Biochemist: A tryptophan sits on one strand of this site, within reach of the binder. What are the two proteins?

Structural biologist: The target is a DUF3885 domain-containing protein from Streptomycetaceae, possibly just one domain of it, and the binder is a nanobody. All structures and outcomes here come from computation, not experiment.

Biochemist: Here is the target: MRYRFPERWVRFHALPEGKRYATSDADHAEILDRHHALLGDLLGVAPVGDGGLVAITCSWSATGAPTPRDSTVAATTPGAAHWRSDDLATEPGFHSWWHFYVSATDLRDSALDRLLLCVADDMTDGVILTEPACSWAVHPYDGGVDVFAESIGMRDELASAYAAWLPSTLQGP

And the starting nanobody, numbered sequentially rather than by an antibody scheme: EVQLVESGGGLVQAGGSLRLSCVASGIPIEEHFPAWYRQPPGNERDWVATITVGLLFYADSVKGRFTVSRDNAKNTLYLQMNSLEPEDTATYYCWDADKRIWGQGTLVTVSS

A model of the two together, with the target as the first chain:
Amino acid sequence: MRYRFPERWVRFHALPEGKRYATSDADHAEILDRHHALLGDLLGVAPVGDGGLVAITCSWSATGAPTPRDSTVAATTPGAAHWRSDDLATEPGFHSWWHFYVSATDLRDSALDRLLLCVADDMTDGVILTEPACSWAVHPYDGGVDVFAESIGMRDELASAYAAWLPSTLQGP
Amino acid sequence: EVQLVESGGGLVQAGGSLRLSCVASGIPIEEHFPAWYRQPPGNERDWVATITVGLLFYADSVKGRFTVSRDNAKNTLYLQMNSLEPEDTATYYCWDADKRIWGQGTLVTVSS
Repeated sequence: MRYRFPERWVRFHALPEGKRYATSDADHAEILDRHHALLGDLLGVAPVGDGGLVAITCSWSATGAPTPRDSTVAATTPGAAHWRSDDLATEPGFHSWWHFYVSATDLRDSALDRLLLCVADDMTDGVILTEPACSWAVHPYDGGVDVFAESIGMRDELASAYAAWLPSTLQGP
Repeated sequence: EVQLVESGGGLVQAGGSLRLSCVASGIPIEEHFPAWYRQPPGNERDWVATITVGLLFYADSVKGRFTVSRDNAKNTLYLQMNSLEPEDTATYYCWDADKRIWGQGTLVTVSS
């Protein structure tokens, strides 16, 4: 995503001063506050309708048969359906299957908060949040969040509004 | 090369029904989240509906009247439009967010 459309991409820290992992309830609240601010702004420009969020979550295995997601992750996304499985191995004879699952969630759903904290605490990876029209994407990870905005203008607005959260190497001009 | 080709538009009286088709090539639609948009005359494109695996999403303005579906064997997305109103008049487009590509559009005109 970043490689394909670098002008629409921006990265933010999830905690002050580039702190990677939460060490307190206050850190968890800050992580959630930052994600809610970004998602709230992105949803404010999204189409009205079935206006919640689409969550993509995953599991991994050595074979192409889908495997259950981690039970804590699965509990945050009830009703998720297997979407696709890809062998993302980089060498012949080695397999690293990713199994992707799709579910609906909502910014106001406490289950989304639990999913975001699973990512921030490095309990899962490969989470993508989008909206039903798929106009933007958010990739939370341990230590931060990548936003693939709908436009260069929206990317620039987010970077300006949340400049204090930008990594020092990615801030600017 | 990815292509999306819409068809099935036309003139219909208010209260009528119409079914649109979008044939995809170059992508398997079951591995993408294809969507319908519409552009009323002189207006911006508005999102209408999206189909995912097991989940269907609709704009409030069409919920209950429109149904999105797909036929994976034909690599085709459908939009069934019932109880059509004059405000549904628009060019309807198929969209793929991953490739960021539009179809050519098909015109639907709803007369009163």

I'll call the best design so far the parent. True or false: swapping D98→L in CDR3 would favor binding.

Structural biologist: True, and the predicted gain is large. D98 has a salt bridge and a backbone hydrogen bond to the target's R4, whereas leucine lies against that tryptophan, W83. The binder's E31 loses its salt bridge to target R84, but K99 is no longer near the like-charged R4, and framework residues gain contacts with target V48, A133 and C134. I infer that covering the indole with a nonpolar side chain is worth more than the ion pairs. This design becomes the parent.

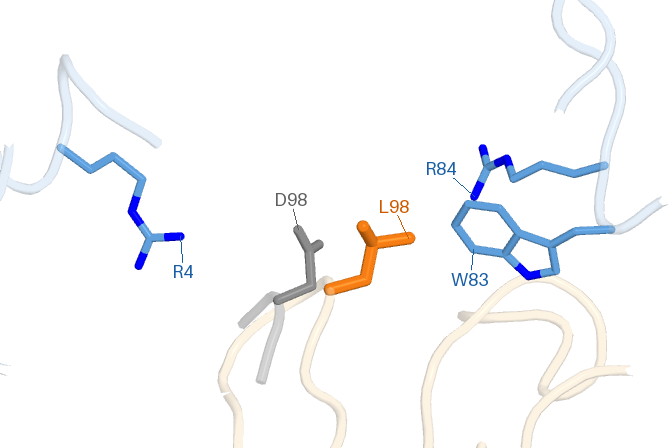
D98→L with target R4, W83 and R84, showing the old side chain in gray, the new one in orange and target residues in blue. Each close-up shows one of several predicted models, with close polar atoms joined by dashes; the discussion ignores those that don't recur across predictions.

Biochemist: What is the expected effect of E30→K in CDR1 with L55→M in CDR2?

Structural biologist: Much weaker predicted binding, so the parent stays. Residue 30 only grazes the target's W83 with either charge. Methionine keeps leucine's contacts with target S103 and A104 and adds V102. These contacts don't explain the drop, and either swap could be responsible.

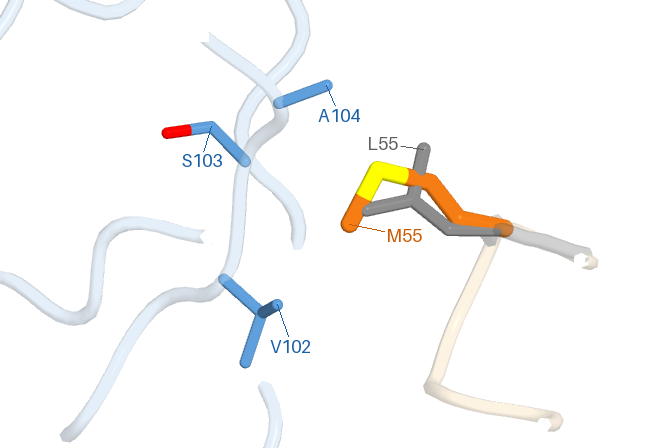
L55→M with target V102, S103 and A104.

Biochemist: Does H32→T in CDR1 with V53→I in CDR2 improve on the parent?

Structural biologist: No, predicted binding declines sharply. In the parent, H32 brushes the target's W83 and R84, and V53 rests on A81, W83 and V102. The variant cannot be placed reliably on the target, so there are no new contacts to interpret, and both swaps are dropped.

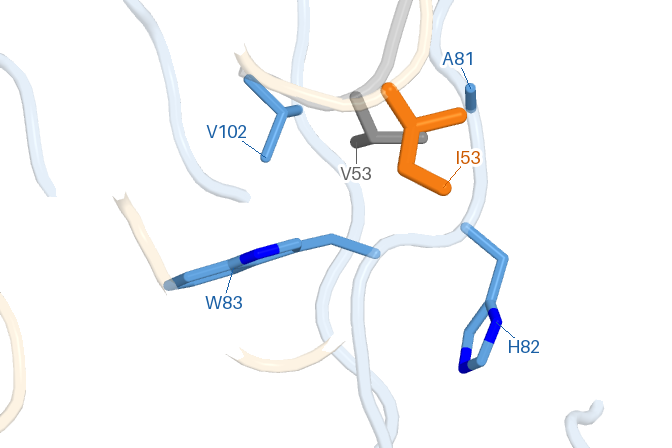
V53→I with target A81, H82, W83 and V102.

Biochemist: Is E31→R in CDR1 with Y58→R in CDR2 a gain-of-affinity pair?

Structural biologist: No, it reduces predicted affinity. R31 keeps the backbone hydrogen bond and packing with target R84, and adds a hydrogen bond to the S85 backbone and a salt bridge to D86, but it puts a positive charge beside R84. Meanwhile, Y58's backbone hydrogen bonds to target D50 vanish, and the binder's F57 and D60 lose contact with that loop. Repulsion or the loosened loop could each outweigh the new salt bridge. The parent stands.

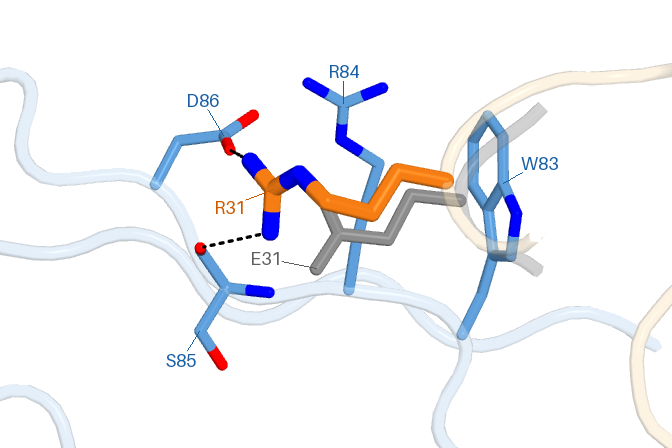
E31→R with target W83, R84, S85 and D86.

Biochemist: Would F33→W in CDR1 with T52→V in CDR2 disrupt binding?

Structural biologist: No, the pair is predicted to enhance it. F33 touches the target's I56, W83 and C134. The larger tryptophan also reaches V54, V102 and T130, and hydrogen-bonds to the P132 backbone, which a phenyl ring cannot do. T52 only skims target V102, while valine, with a methyl in place of the hydroxyl, packs against both V102 and W83. A few contacts elsewhere are traded. Fuller coverage of this mostly nonpolar patch probably explains the gain, though I can't divide the credit. Both swaps join D98→L in the new parent.

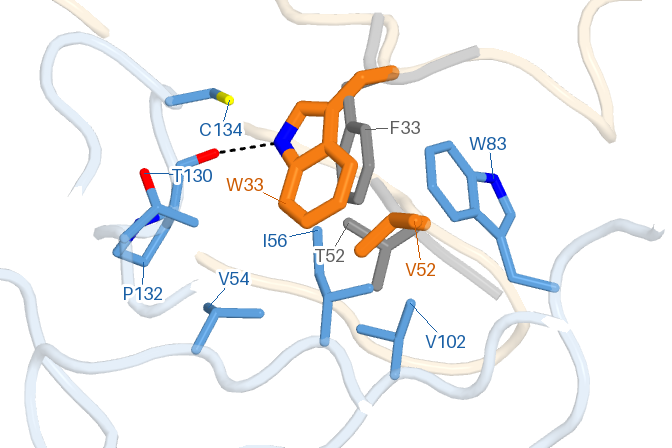
F33→W and T52→V with target V54, I56, W83, V102, T130, P132 and C134.

Biochemist: Would P34→L in CDR1 outcompete that parent?

Structural biologist: No, it is predicted to lose. Neither residue has a lasting target contact, but the neighbors change: H32 loses its backbone hydrogen bond to target W83, and W33 comes off target V102. Proline restricts the backbone, so it may be holding those neighbors in position. It stays.

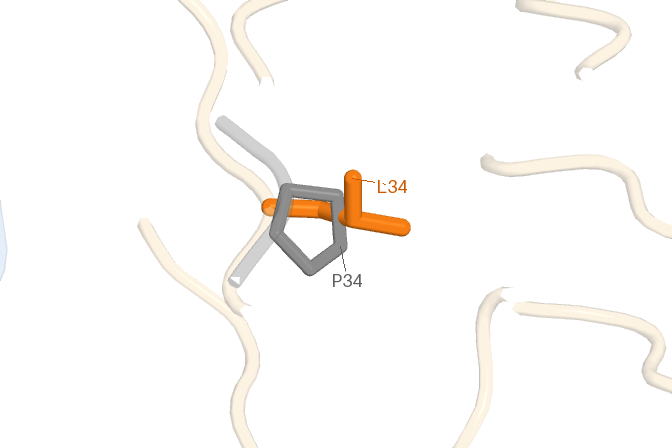
P34→L, with no target residue close enough to be drawn.

Biochemist: True or false: R100→D in CDR3 would favor binding.

Structural biologist: False; predicted binding is about the same. The swap removes a positive charge near the target's R8, but aspartate only grazes R4 and forms no salt bridge. The binder's L55 and L98 pick up target A104 and R84 respectively, with no clear benefit. Charge here seems to matter little, and the parent keeps R100.

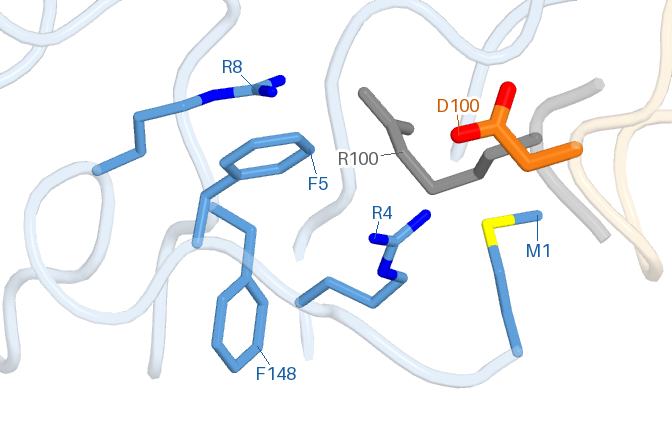
R100→D with target R4, F5 and R8.

Biochemist: What should I expect from E31→L with V53→G?

Structural biologist: Essentially no effect on predicted binding. Leucine keeps glutamate's packing and backbone hydrogen bond with target R84, and a bond made through the backbone needs no particular side chain. Glycine gives up valine's packing on target W83 and V102, and the binder's V52 loses V102 too. Those losses appear affordable, but the parent is unchanged.

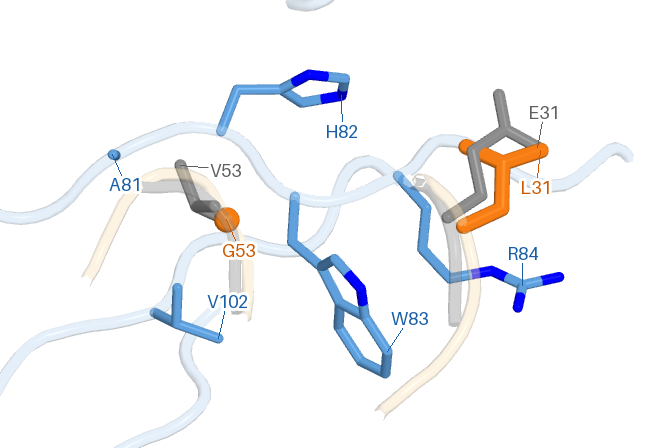
V53→G and E31→L with target A81, H82, W83, R84 and V102.

Biochemist: Does E31→L paired with G54→N in CDR2 bind better than the parent?

Structural biologist: No, they are predicted to be on a par. L31 again preserves the contacts with target R84, and the binder's residue 54 makes no stable contact as glycine or asparagine. This suggests that position 31 can do without its negative charge. Neither swap is kept.

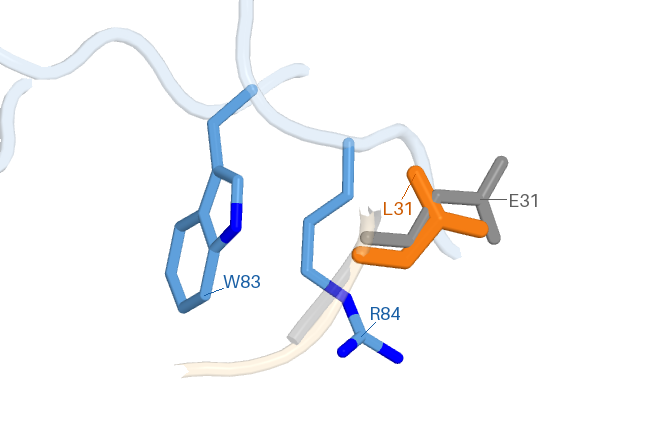
E31→L with target W83 and R84.

Biochemist: Is L98→P a gain-of-affinity swap?

Structural biologist: No, predicted affinity falls. Leucine lies against the target's W83, while proline makes no lasting contact. Proline is nonpolar too, but its ring folds back onto the backbone, so it probably lacks the reach and may also constrain CDR3. L98 stays.

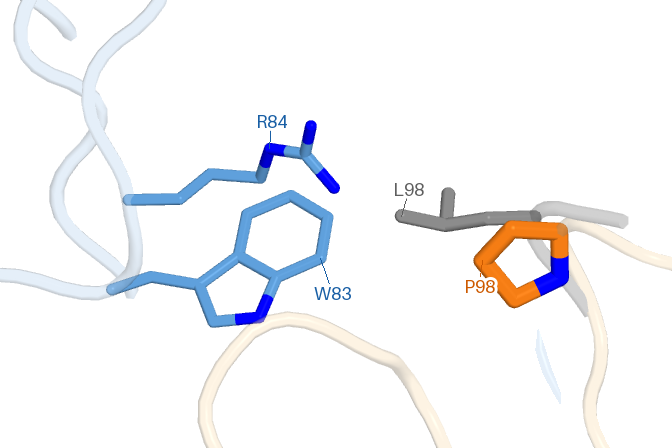
L98→P with target W83 and R84.

Biochemist: Would V53→L with L98→Q disrupt binding?

Structural biologist: Yes, severely, in the prediction. Yet L53 adds target A81 and H82 to valine's W83 and V102, and Q98 still touches W83. A polar amide may be a poorer partner for the indole, or the larger residue 53 may crowd the strand. The pair doesn't separate these possibilities, but touching more residues need not mean a better fit. The parent stays.

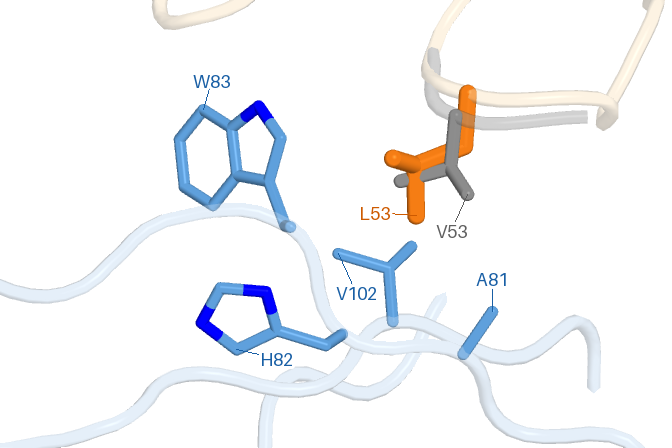
V53→L with target A81, H82, W83 and V102.

Biochemist: Would T50→V with F57→P, both in CDR2, outcompete the parent?

Structural biologist: No, it is predicted to lose badly. Valine still touches the target's P132 but lacks the hydroxyl with which threonine hydrogen-bonds to that backbone. Proline loses all of F57's packing on target V54, A104 and P132. The nanobody shifts, and CDR1's backbone hydrogen bonds rearrange. Either loss could unseat it, and both swaps are discarded.

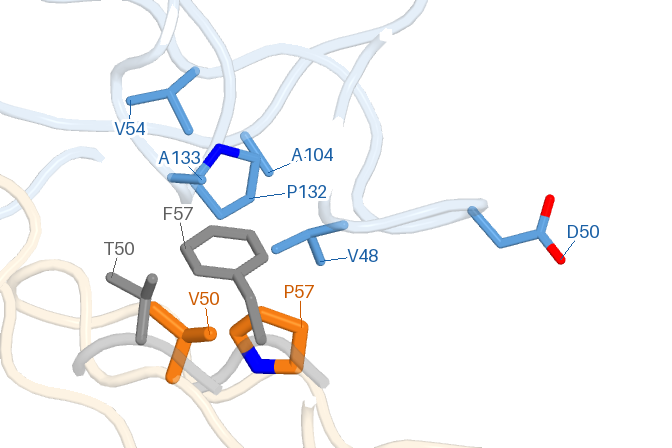
F57→P and T50→V with target V48, D50, V54, A104, P132 and A133.

Biochemist: True or false: H32→E would favor binding.

Structural biologist: False; binding is predicted to be largely unaffected. Both residues hydrogen-bond to target W83 through the backbone, which presumably explains the tolerance. Glutamate makes no salt bridge with nearby target R84, and the binder's R100 gains a contact with target F5 to little effect. H32 remains.

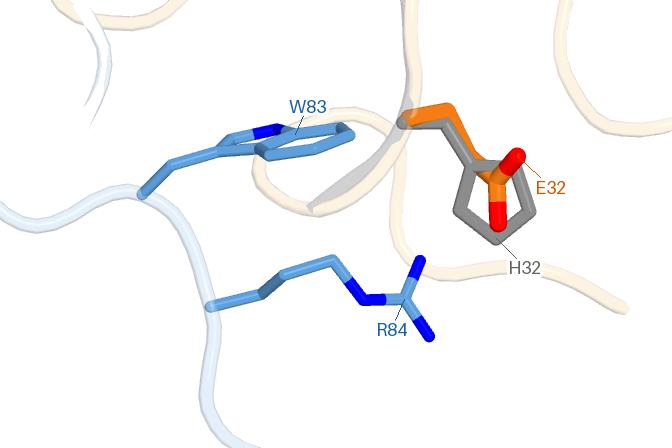
H32→E with target W83 and R84.

Biochemist: What is the expected effect of E31→D with L56→Y in CDR2?

Structural biologist: No appreciable change in predicted binding. The shorter aspartate retains the backbone hydrogen bond and packing with target R84. The binder's residue 56 only brushes target D50 as either leucine or tyrosine, so the ring apparently finds nothing to cover. The parent carries on.

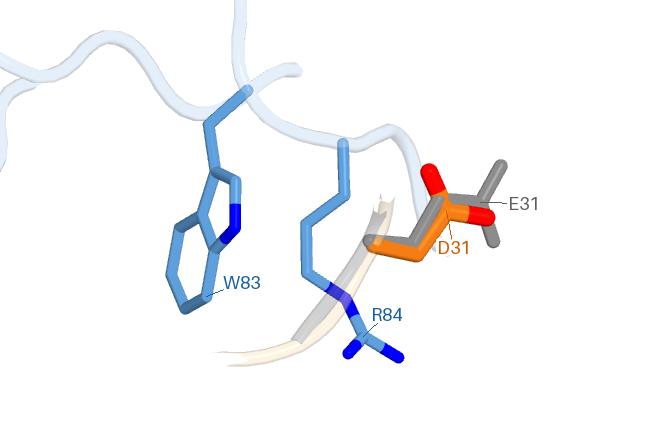
E31→D with target W83 and R84.

Biochemist: Does V53→G alone improve on the parent?

Structural biologist: No, predicted binding is about level. Glycine only skims the target's A81, H82, W83 and V102, and the binder's W33 and V52 lose V102 as well. So valine's packing seems dispensable, although it stays in the parent. Both designs with a larger residue here fare far worse, which hints at limited room, but each carries a second swap.

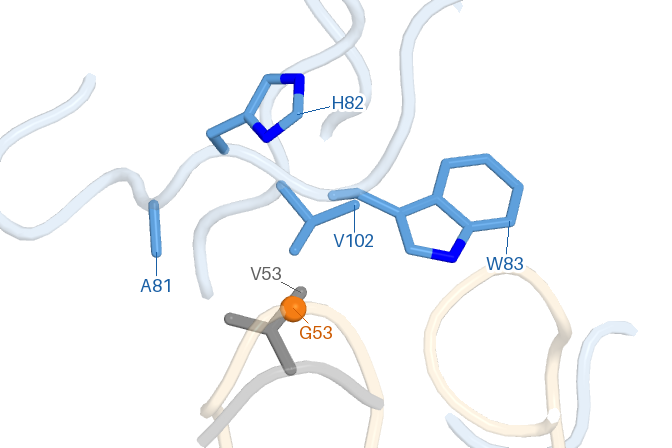
V53→G with target A81, H82, W83 and V102.

Biochemist: Is L55→V with F57→L a gain-of-affinity pair?

Structural biologist: No, predicted affinity drops steeply. Valine keeps leucine's contacts with target V102 and S103, though the binder's V53 loses V102. L57 holds only target P132, giving up V54 and A104. I suspect the missing aromatic ring, since leucine spans less surface, but neither swap is isolated. Both are rejected.

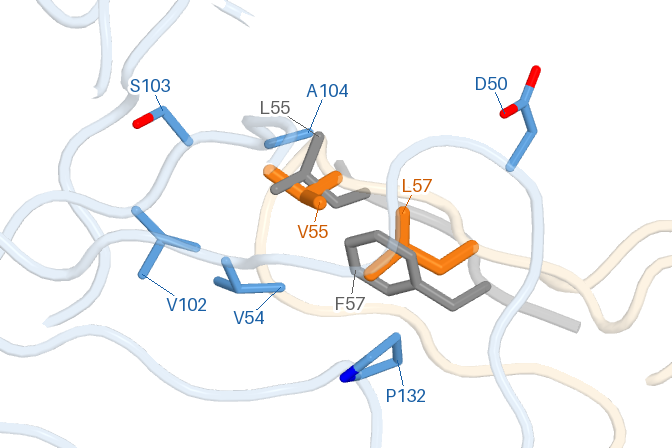
F57→L and L55→V with target D50, V54, V102, S103, A104 and P132.

Biochemist: Which design is best overall?

Structural biologist: The one carrying D98→L, F33→W and T52→V. It is predicted to bind far better than the start, with a confidently modelled interface.

Its sequence is: EVQLVESGGGLVQAGGSLRLSCVASGIPIEEHWPAWYRQPPGNERDWVATIVVGLLFYADSVKGRFTVSRDNAKNTLYLQMNSLEPEDTATYYCWDALKRIWGQGTLVTVSS

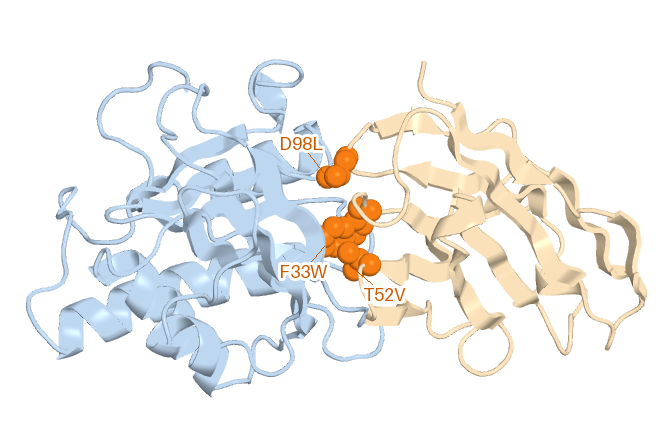
The whole final complex, with the target in pale blue, the binder in pale orange and side chains that differ from the start as orange spheres.

Biochemist: What does this target want from a binder?

Structural biologist: The predictions favor nonpolar coverage of its W83 and the neighboring strands. On the binder, that means leucine at 98 and, as a pair, tryptophan at 33 and valine at 52, with the tryptophan also hydrogen-bonding to the target's P132 backbone. They favor keeping P34, which seems to shape CDR1. T50's hydroxyl, L55 and the aromatic F57 also look worth keeping, though that evidence comes from paired swaps. In the framework, W47 rests on target P132 and A133, and K63 forms a salt bridge with target D50.

Binder positions 31 and 32 hydrogen-bond through the backbone and accept some variety, and reversing the charge at 100 changes little. The predictions argue against aspartate or proline at 98 and, less certainly, against glutamine there, a larger residue at 53, a smaller one at 57, or arginines at 31 and 58 together.